Side-chain substitutions in a minibinder for ribosome-binding factor A

The starting design is an 83-residue minibinder of four helices, modelled against ribosome-binding factor A so that it covers part of the target's sheet and its C-terminal helix.

Target sequence: MANYRDRRVGQEIMREVNDILNKRIRDPRVQGITITDVRVTGDLQQATIYYSLLSDLASEQQKAQQGLDKAKGLIRKELGQRLTLYKTPELIFERDESVQYGNHIDELIRKLNQGE

Starting binder sequence: SSEEYKEALRLAKQAYRARELAREEGDIISERIFTFIILLAEYVADISDEKEKEKAREKMYNFLKEKNPTAAKLFDALVIVLQ

Co-folded model of the target and the binder:
């Protein structure tokens, strides 16, 4: 389990990469991508960036991954200018399919209502 | 209407509380789901052109509804509250 330092760094990266994707990257393949989680290694050398799409189509999923991989260098450069870390982590983009698990939504809402 | 806004506020609070609960419990899947819903709503609410805002809202609503009707309801409520 990552410590609270790694989680805070991950949250900062998540905010900054979402902003970079929305404002700096013009590749149409990455439009509509949402960064939903970031996990950093304890040595801060790698950041796994989880992203969600508004599409179940395999072709759109492939295009998004390709677009992110092509833009990776520019995203990392922009990220490095915004972070105060000694070295900017290497970026790994992975698709987040969590939204497919709709039962988690109802279960968690039910749990909240029981605590009221 | 006033009643519509009160219900939207209740649902919006529920979405944020659900993300917080998921985080506290280490429920990574649920945290990512509610993060997605919240971030989509924030994005839509920040669109200045009303025609583009409605187009984006409808697209996102329909996608979320196919996954879970409650997700779509939470998303719409968040958009109402945040704009």
């Amino acid at each position: 389990m990552a410590n609270y330092r790694d989680r805070r760094v991950g949250q900062e990266i998540m905010r900054e990469v979402n902003d970079i994707l929305n404002k700096r990257i013009r590749d149409p393949r990455v439009q509509g991508i949402t960064i939903t989680d970031v996990r950093v290694t304890g040595d801060l050398q790698q950041a796994t960036i989880y992203y969600s799409l508004l599409s179940d189509l395999a072709s759109e999923q492939q295009k998004a991954q390709q677009g992110l991989d092509k833009a990776k260098g520019l995203i990392r450069k922009e990220l490095g200018q915004r972070l105060t870390l000694y070295k900017t982590p290497e970026l790994i983009f992975e698709r987040d399919e969590s939204v497919q698990y709709g039962n988690h939504i109802d279960e968690l809402i039910r749990k909240l209502n029981q605590g009221e | 209407s006033s009643e519509e806004y009160k219900e939207a506020l209740r649902l919006a609070k529920q979405a944020y509380r659900a993300r917080e609960l998921a985080r506290e419990e280490g429920d990574i899947i649920s945290e990512r789901i509610f993060t997605f819903i919240i971030l989509l709503a924030e994005y839509v609410a920040d669109i200045s052109d009303e025609k583009e805002k409605e187009k984006a809202r409808e697209k996102m609503y329909n996608f979320l509804k196919e996954k879970n009707p409650t997700a779509a309801k939470l998303f719409d409520a968040l958009v109402i509250v945040l704009q």

Every structure and outcome here is computed rather than measured, with each effect drawn from a comparison of predicted interfaces.

The binder's second helix runs through the middle of the site. Its F36 rests on target T34, T36, S52 and V99, its R32 forms a salt bridge with target D37, and its I29, I33 and F34 lie along the target from S98 to I109. The first helix covers target L108 and L112 and also reaches target R7. From the third helix, F63 and K67 meet the target loop spanning L54 to D56. This design is the current lead until a candidate scores above it.

What happens if the binder takes I33->T, F36->N and F63->Y together? The combination is predicted to destabilize the complex severely. All three original side chains touch target V99, with I33 also against target I105 and F63 against target L54. Once they are replaced, the binder has no reliable placement. Making a shared hydrophobic patch more polar is a likely cause, though the blame cannot be divided among the substitutions.

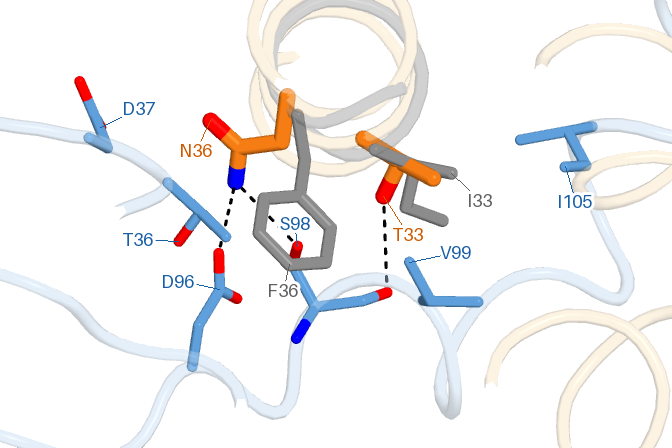
F36->N and I33->T are shown near target T36, D37, V99 and I105, with the old binder laid onto the new pose, old side chains gray, new ones orange and target residues blue. Only one of the repeated predictions is pictured each time, with dashes for its possible hydrogen bonds; a bond that most other predictions lack is treated as absent in the text.

How does a candidate with A22->G, F36->Q and F63->G fare? It scores far below the current lead. Binder A22 only grazes target L108, whereas the phenylalanines cover the target's sheet and the neighboring loop. The new pose is too uncertain for its contacts to be read. Losing both rings probably leaves that surface poorly covered, and the glycines may also loosen the first and third helices.

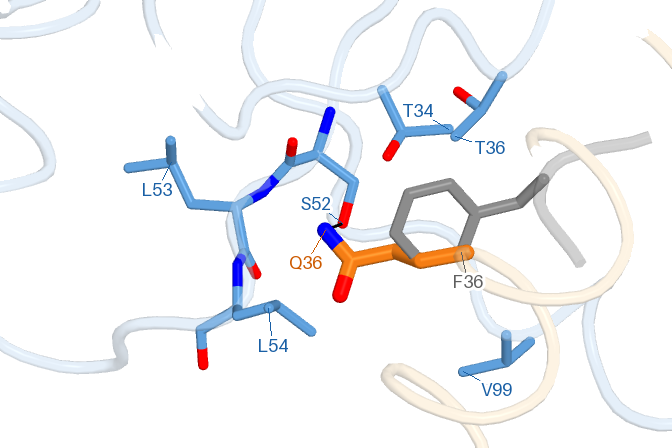
F36->Q is shown among target T34, T36, S52, L53, L54 and V99.

What should we expect from L21->F, L64->I and A71->R? These are expected to hurt. In the first helix, F21 keeps the leucine's contacts with target L108 and L112 but not K111, while I64 gives up a faint touch on target V99. In the fourth helix, R71 reaches further than alanine, lying against target I105 and hydrogen bonding to the backbone of target V99 and Y101. However, binder E25 loses its salt bridge to target K111, and binder I29 leaves target Y101 and H104. The new bonds apparently do not repay these losses.

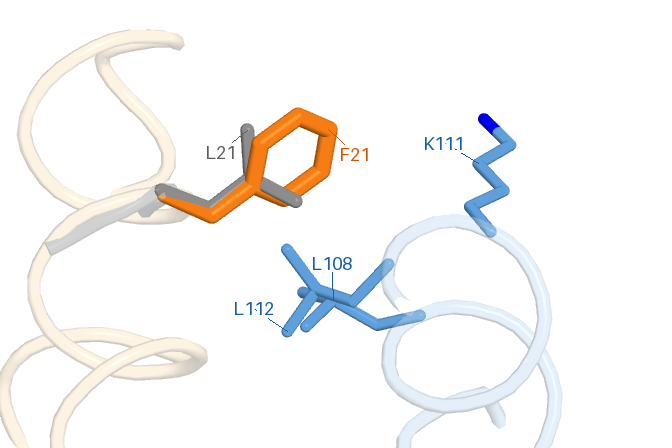
L21->F is shown beside target L108, K111 and L112.

Where do Q14->I, I28->W and R32->W take the design? They are predicted to diminish binding greatly. I14 cannot make the glutamine's hydrogen bond to target N113. W28 meets target M14 and bonds to the backbone of target I35, where isoleucine had little contact of any kind. Binder position 32 abandons target D37, Y50 and D96 for a patch including target T34, L54 and Y101, and the whole binder shifts. The bulky rings find partners, but seemingly at the expense of a better arrangement.

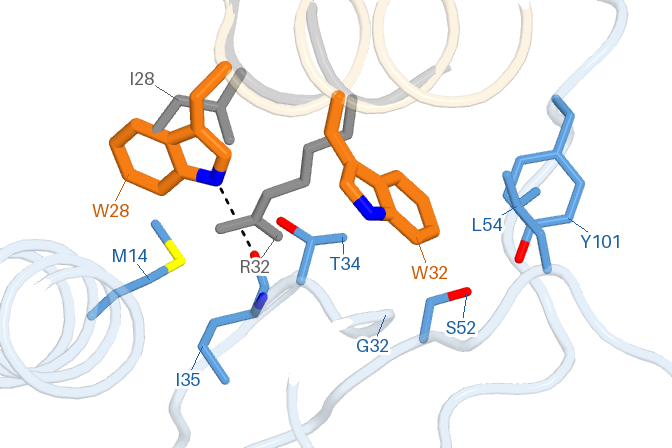
R32->W and I28->W are shown with target M14, T34, I35, L54 and Y101, the old binder overlaid on the new pose.

What does I29->N do on its own? This candidate scores below the current lead. The isoleucine, early in the second helix, nestles against target S98, Y101 and H104, and asparagine exchanges that packing for a hydrogen bond to S98. Binder S30 also loses its bond to target H104, and binder E31 its salt bridge to target R7. This spot appears to prefer nonpolar coverage to a small polar group.

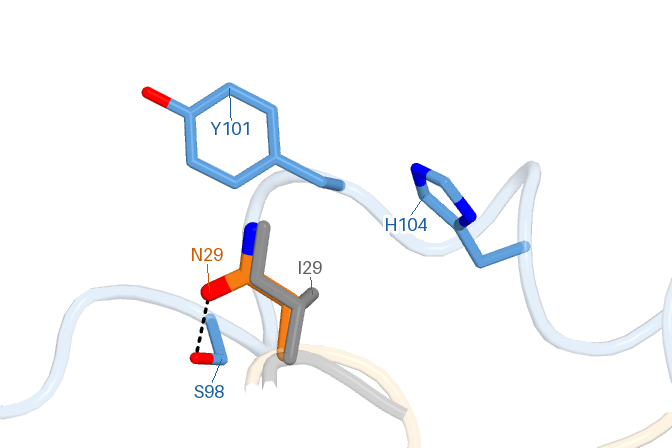
I29->N is shown with target S98, Y101 and H104.

How about D27->A, F36->Y and L64->K? Together they are expected to hurt badly. Binder D27, in a loop, lightly brushes target H104 and L108, and binder L64 does the same to target V99, while F36 is closely engaged with the sheet. No dependable pose emerges afterward. An added hydroxyl or a new charge could be costly in such nonpolar surroundings, but neither is tested alone.

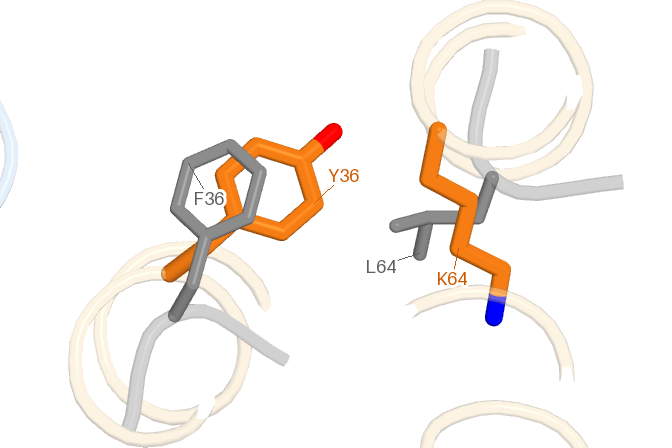
F36->Y and L64->K are shown with the old binder overlaid on the new pose and no target residue near enough to draw.

What follows from E31->M, R32->I and L39->F, all in the second helix? The set is predicted to destabilize the complex heavily. It removes the charges that pair with target R7 and D37 and enlarges the side chain resting on target T34, and the binder's position becomes uncertain. Nonpolar residues cannot replace salt bridges, which may account for part of the loss.

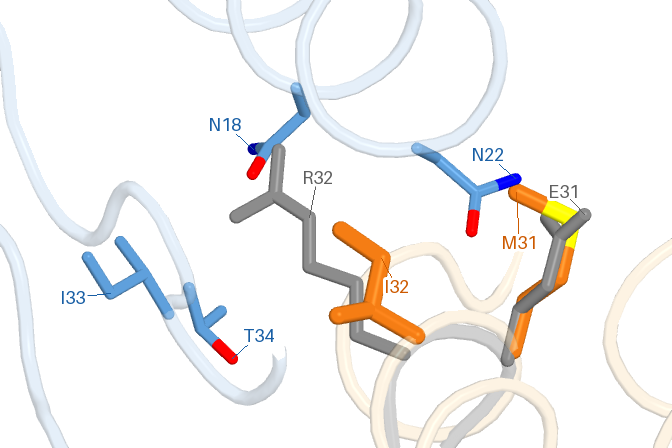
R32->I and E31->M are shown near target N18, N22, I33 and T34, the old binder overlaid on the new pose.

And if the only substitution is L39->P? Predicted binding diminishes sharply. The leucine lies against target T34, while the proline variant cannot be placed with any assurance. Proline lacks the backbone hydrogen that a helix needs, so the damage plausibly extends beyond the local contact to the shape of the central helix.

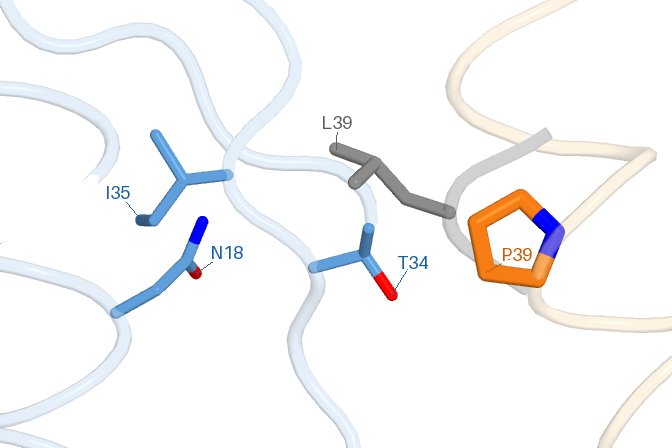
L39->P is shown with target N18, T34 and I35.

What comes of R23->Y in the first helix? It is predicted to boost binding. Binder R23 lies against target R7, bringing positive charges close together. Tyrosine keeps the contact without the charge, and an aromatic face is generally a good partner for arginine. Relief of repulsion is the likely explanation, and this candidate becomes the current lead.

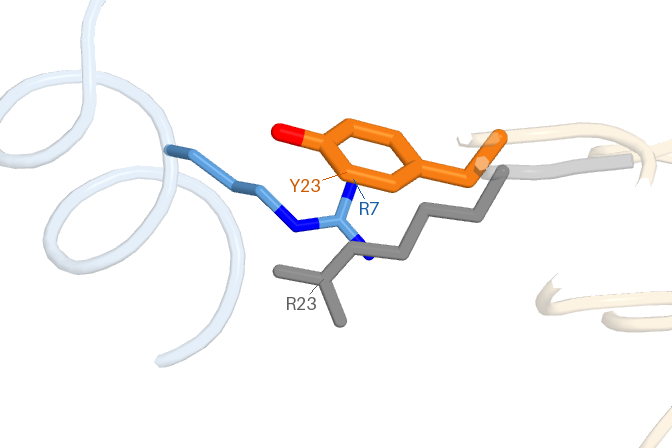
R23->Y is shown next to target R7.

With Y23 carried forward, what does S48->K do? The candidate scores about level with the current lead. Neither serine nor lysine at this binder loop position makes lasting contact with the target, so the added charge presumably has little to act on. The current lead keeps its serine.

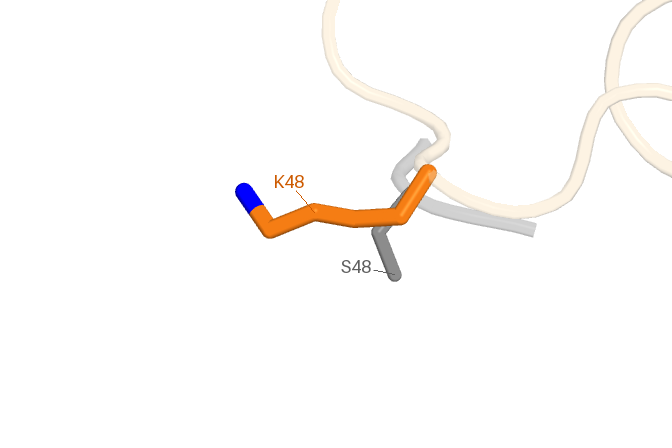
S48->K is shown with no target residue near enough to draw.

How do Y23->R, D27->S and Y43->V compare? They are predicted to diminish binding. The restored R23 gives up the tyrosine's contact with target R7 and merely skims target Q11. S27 retains a faint touch on target H104 but not L108, and the shorter V43 loses the tyrosine's contact with target N22. The result fits a preference for tyrosine at binder position 23, although the other substitutions may contribute.

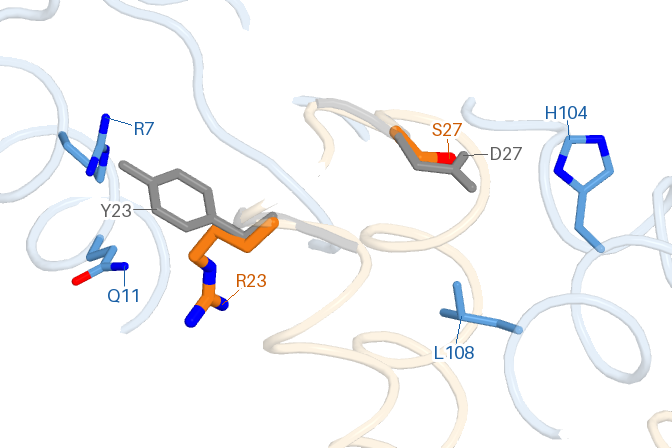
Y23->R and D27->S are shown with target R7, Q11, H104 and L108.

What is the effect of K51->G in the third helix? It is expected to make little difference. This binder position has no persistent contact with the target before or after. Glycine can weaken a helix, but no such cost shows in this comparison, and the current lead stays as it is.

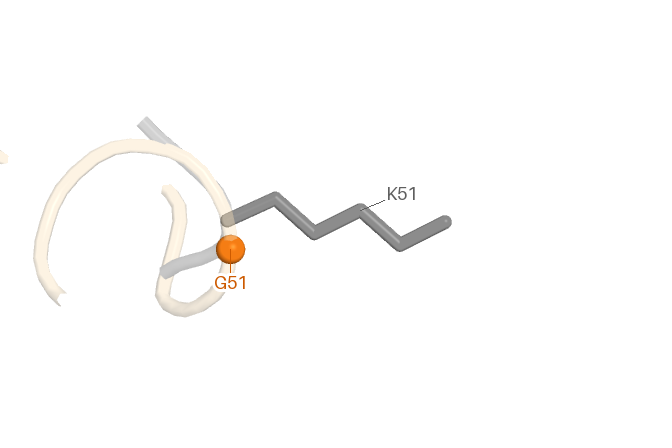
K51->G is shown without target residues, none being within drawing range.

Further along that helix, what about M60->R? This substitution is predicted to stabilize the complex. Both side chains lean on target L54, as arginine's long hydrocarbon stem allows. Elsewhere, binder S30 gains contact with target L108, and binder E66 no longer sits close to the similarly charged target D56. Eased repulsion may matter, since the direct contact alone does not explain the gain. R60 joins Y23 in the current lead.

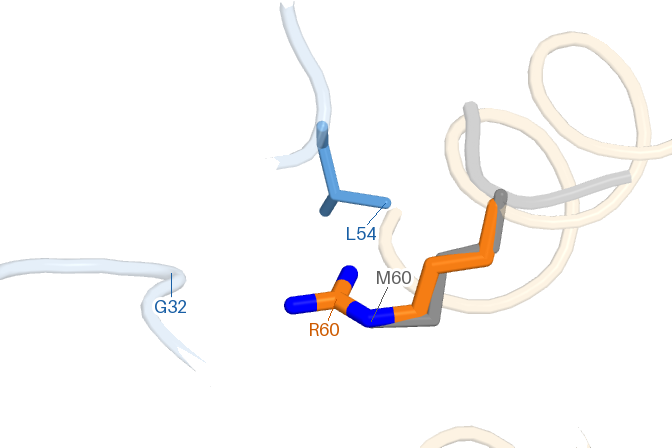
M60->R is shown with target G32 and L54.

What happens when E25->L, L40->N and S48->K arrive together? The candidate scores above the current lead. L25 surrenders the salt bridge to target K111 and only brushes that residue and target L108. N40 trades the leucine's contact with target L54 for a hydrogen bond to target T34, while K48 remains clear of the target. Binder D27 takes over from S30 in bonding to target H104, and binder N68 gains a bond to target N103, though some packing against target Y101 and I109 is lost. The new hydrogen bonds may outweigh the losses, but no single substitution can take the credit. All three are carried forward.

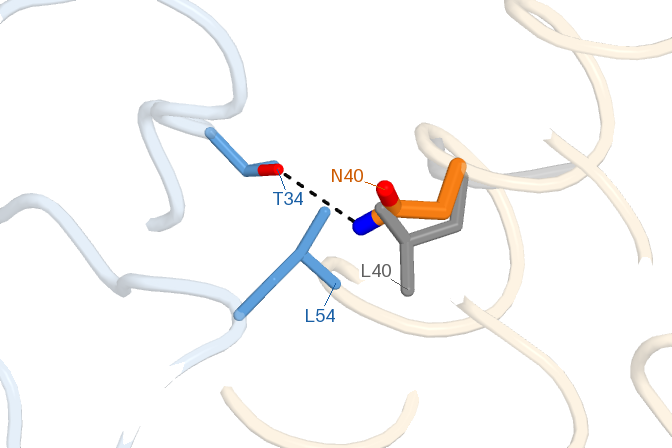
L40->N is shown with target T34 and L54.

How does the design respond to F36->W? The substitution is expected to hurt. Tryptophan still covers target T34, T36 and V99, but touches target L54 in place of S52. Binder E20 loses a salt bridge to target R7, and binder K67 its hydrogen bond to target Q100. The larger ring perhaps nudges the binder enough to disturb distant pairings, suggesting that phenylalanine is the closer fit. The current lead keeps F36.

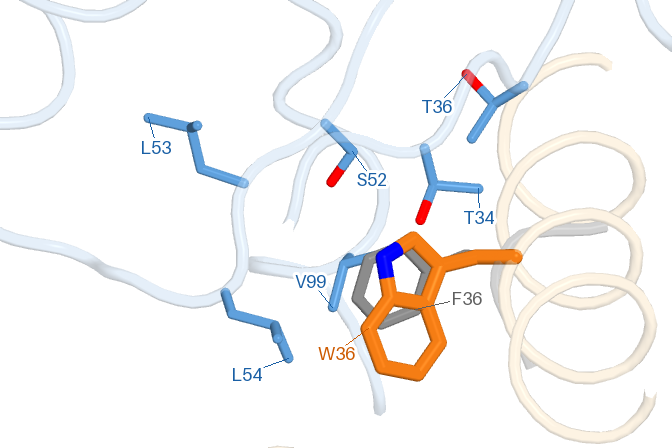
F36->W is shown among target T34, T36, S52, L53, L54 and V99.

What do D27->Y, I33->Q and F34->L bring? This candidate scores far below the current lead. Beforehand, binder D27 bonds to target H104, binder I33 fits against target S98, V99 and I105, and binder F34 covers target I105, L108 and I109. Afterward no trustworthy pose remains. All three substitutions alter the grip on the target's C-terminal helix, which probably explains the loss, though their separate shares are unknown.

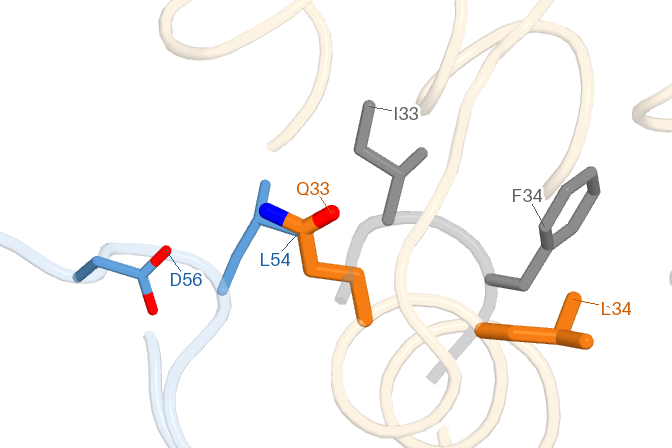
I33->Q and F34->L are shown near target L54 and D56, the old binder overlaid on the new pose.

The best design overall carries R23->Y, E25->L, L40->N, S48->K and M60->R. It scores far above the start, and its interface is predicted with confidence.

Final binder sequence: SSEEYKEALRLAKQAYRARELAYELGDIISERIFTFIILNAEYVADIKDEKEKEKAREKRYNFLKEKNPTAAKLFDALVIVLQ

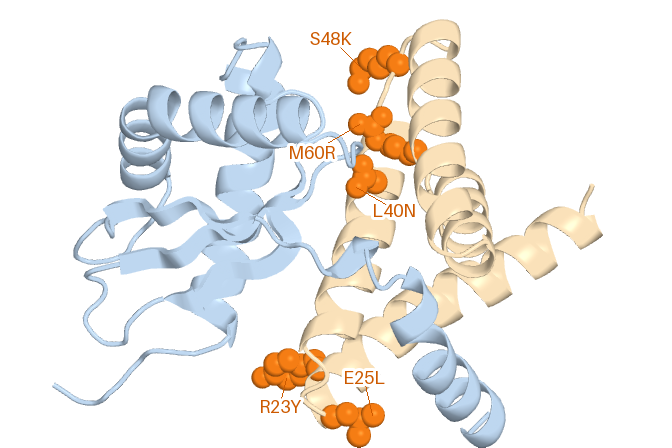
The whole final complex is shown with the target pale blue, the binder pale orange and the side chains that differ from the start as orange spheres.

For this target, the predictions favor a hydrophobic center built around an unbroken second helix. Binder I29, I33 and F34 follow the target from S98 to I109, F36 covers the sheet, and F63 meets target L54 and V99. Single substitutions support isoleucine over asparagine at binder position 29 and phenylalanine over tryptophan at 36, while the case for the others rests on grouped changes.

Around that center, the predictions favor matched polar chemistry: a neutral aromatic at binder position 23 beside target R7, arginine at 60 against target L54, and, less certainly, binder E31 and R32 paired with target R7 and D37. Hydrogen bonds from binder N40 to target T34 and from binder D27 to target H104 accompany the best result, while binder positions 48 and 51 tolerate the changes tried. The things to avoid are polar residues in the hydrophobic center, oversized rings or proline in the second helix, and a positive charge facing target R7.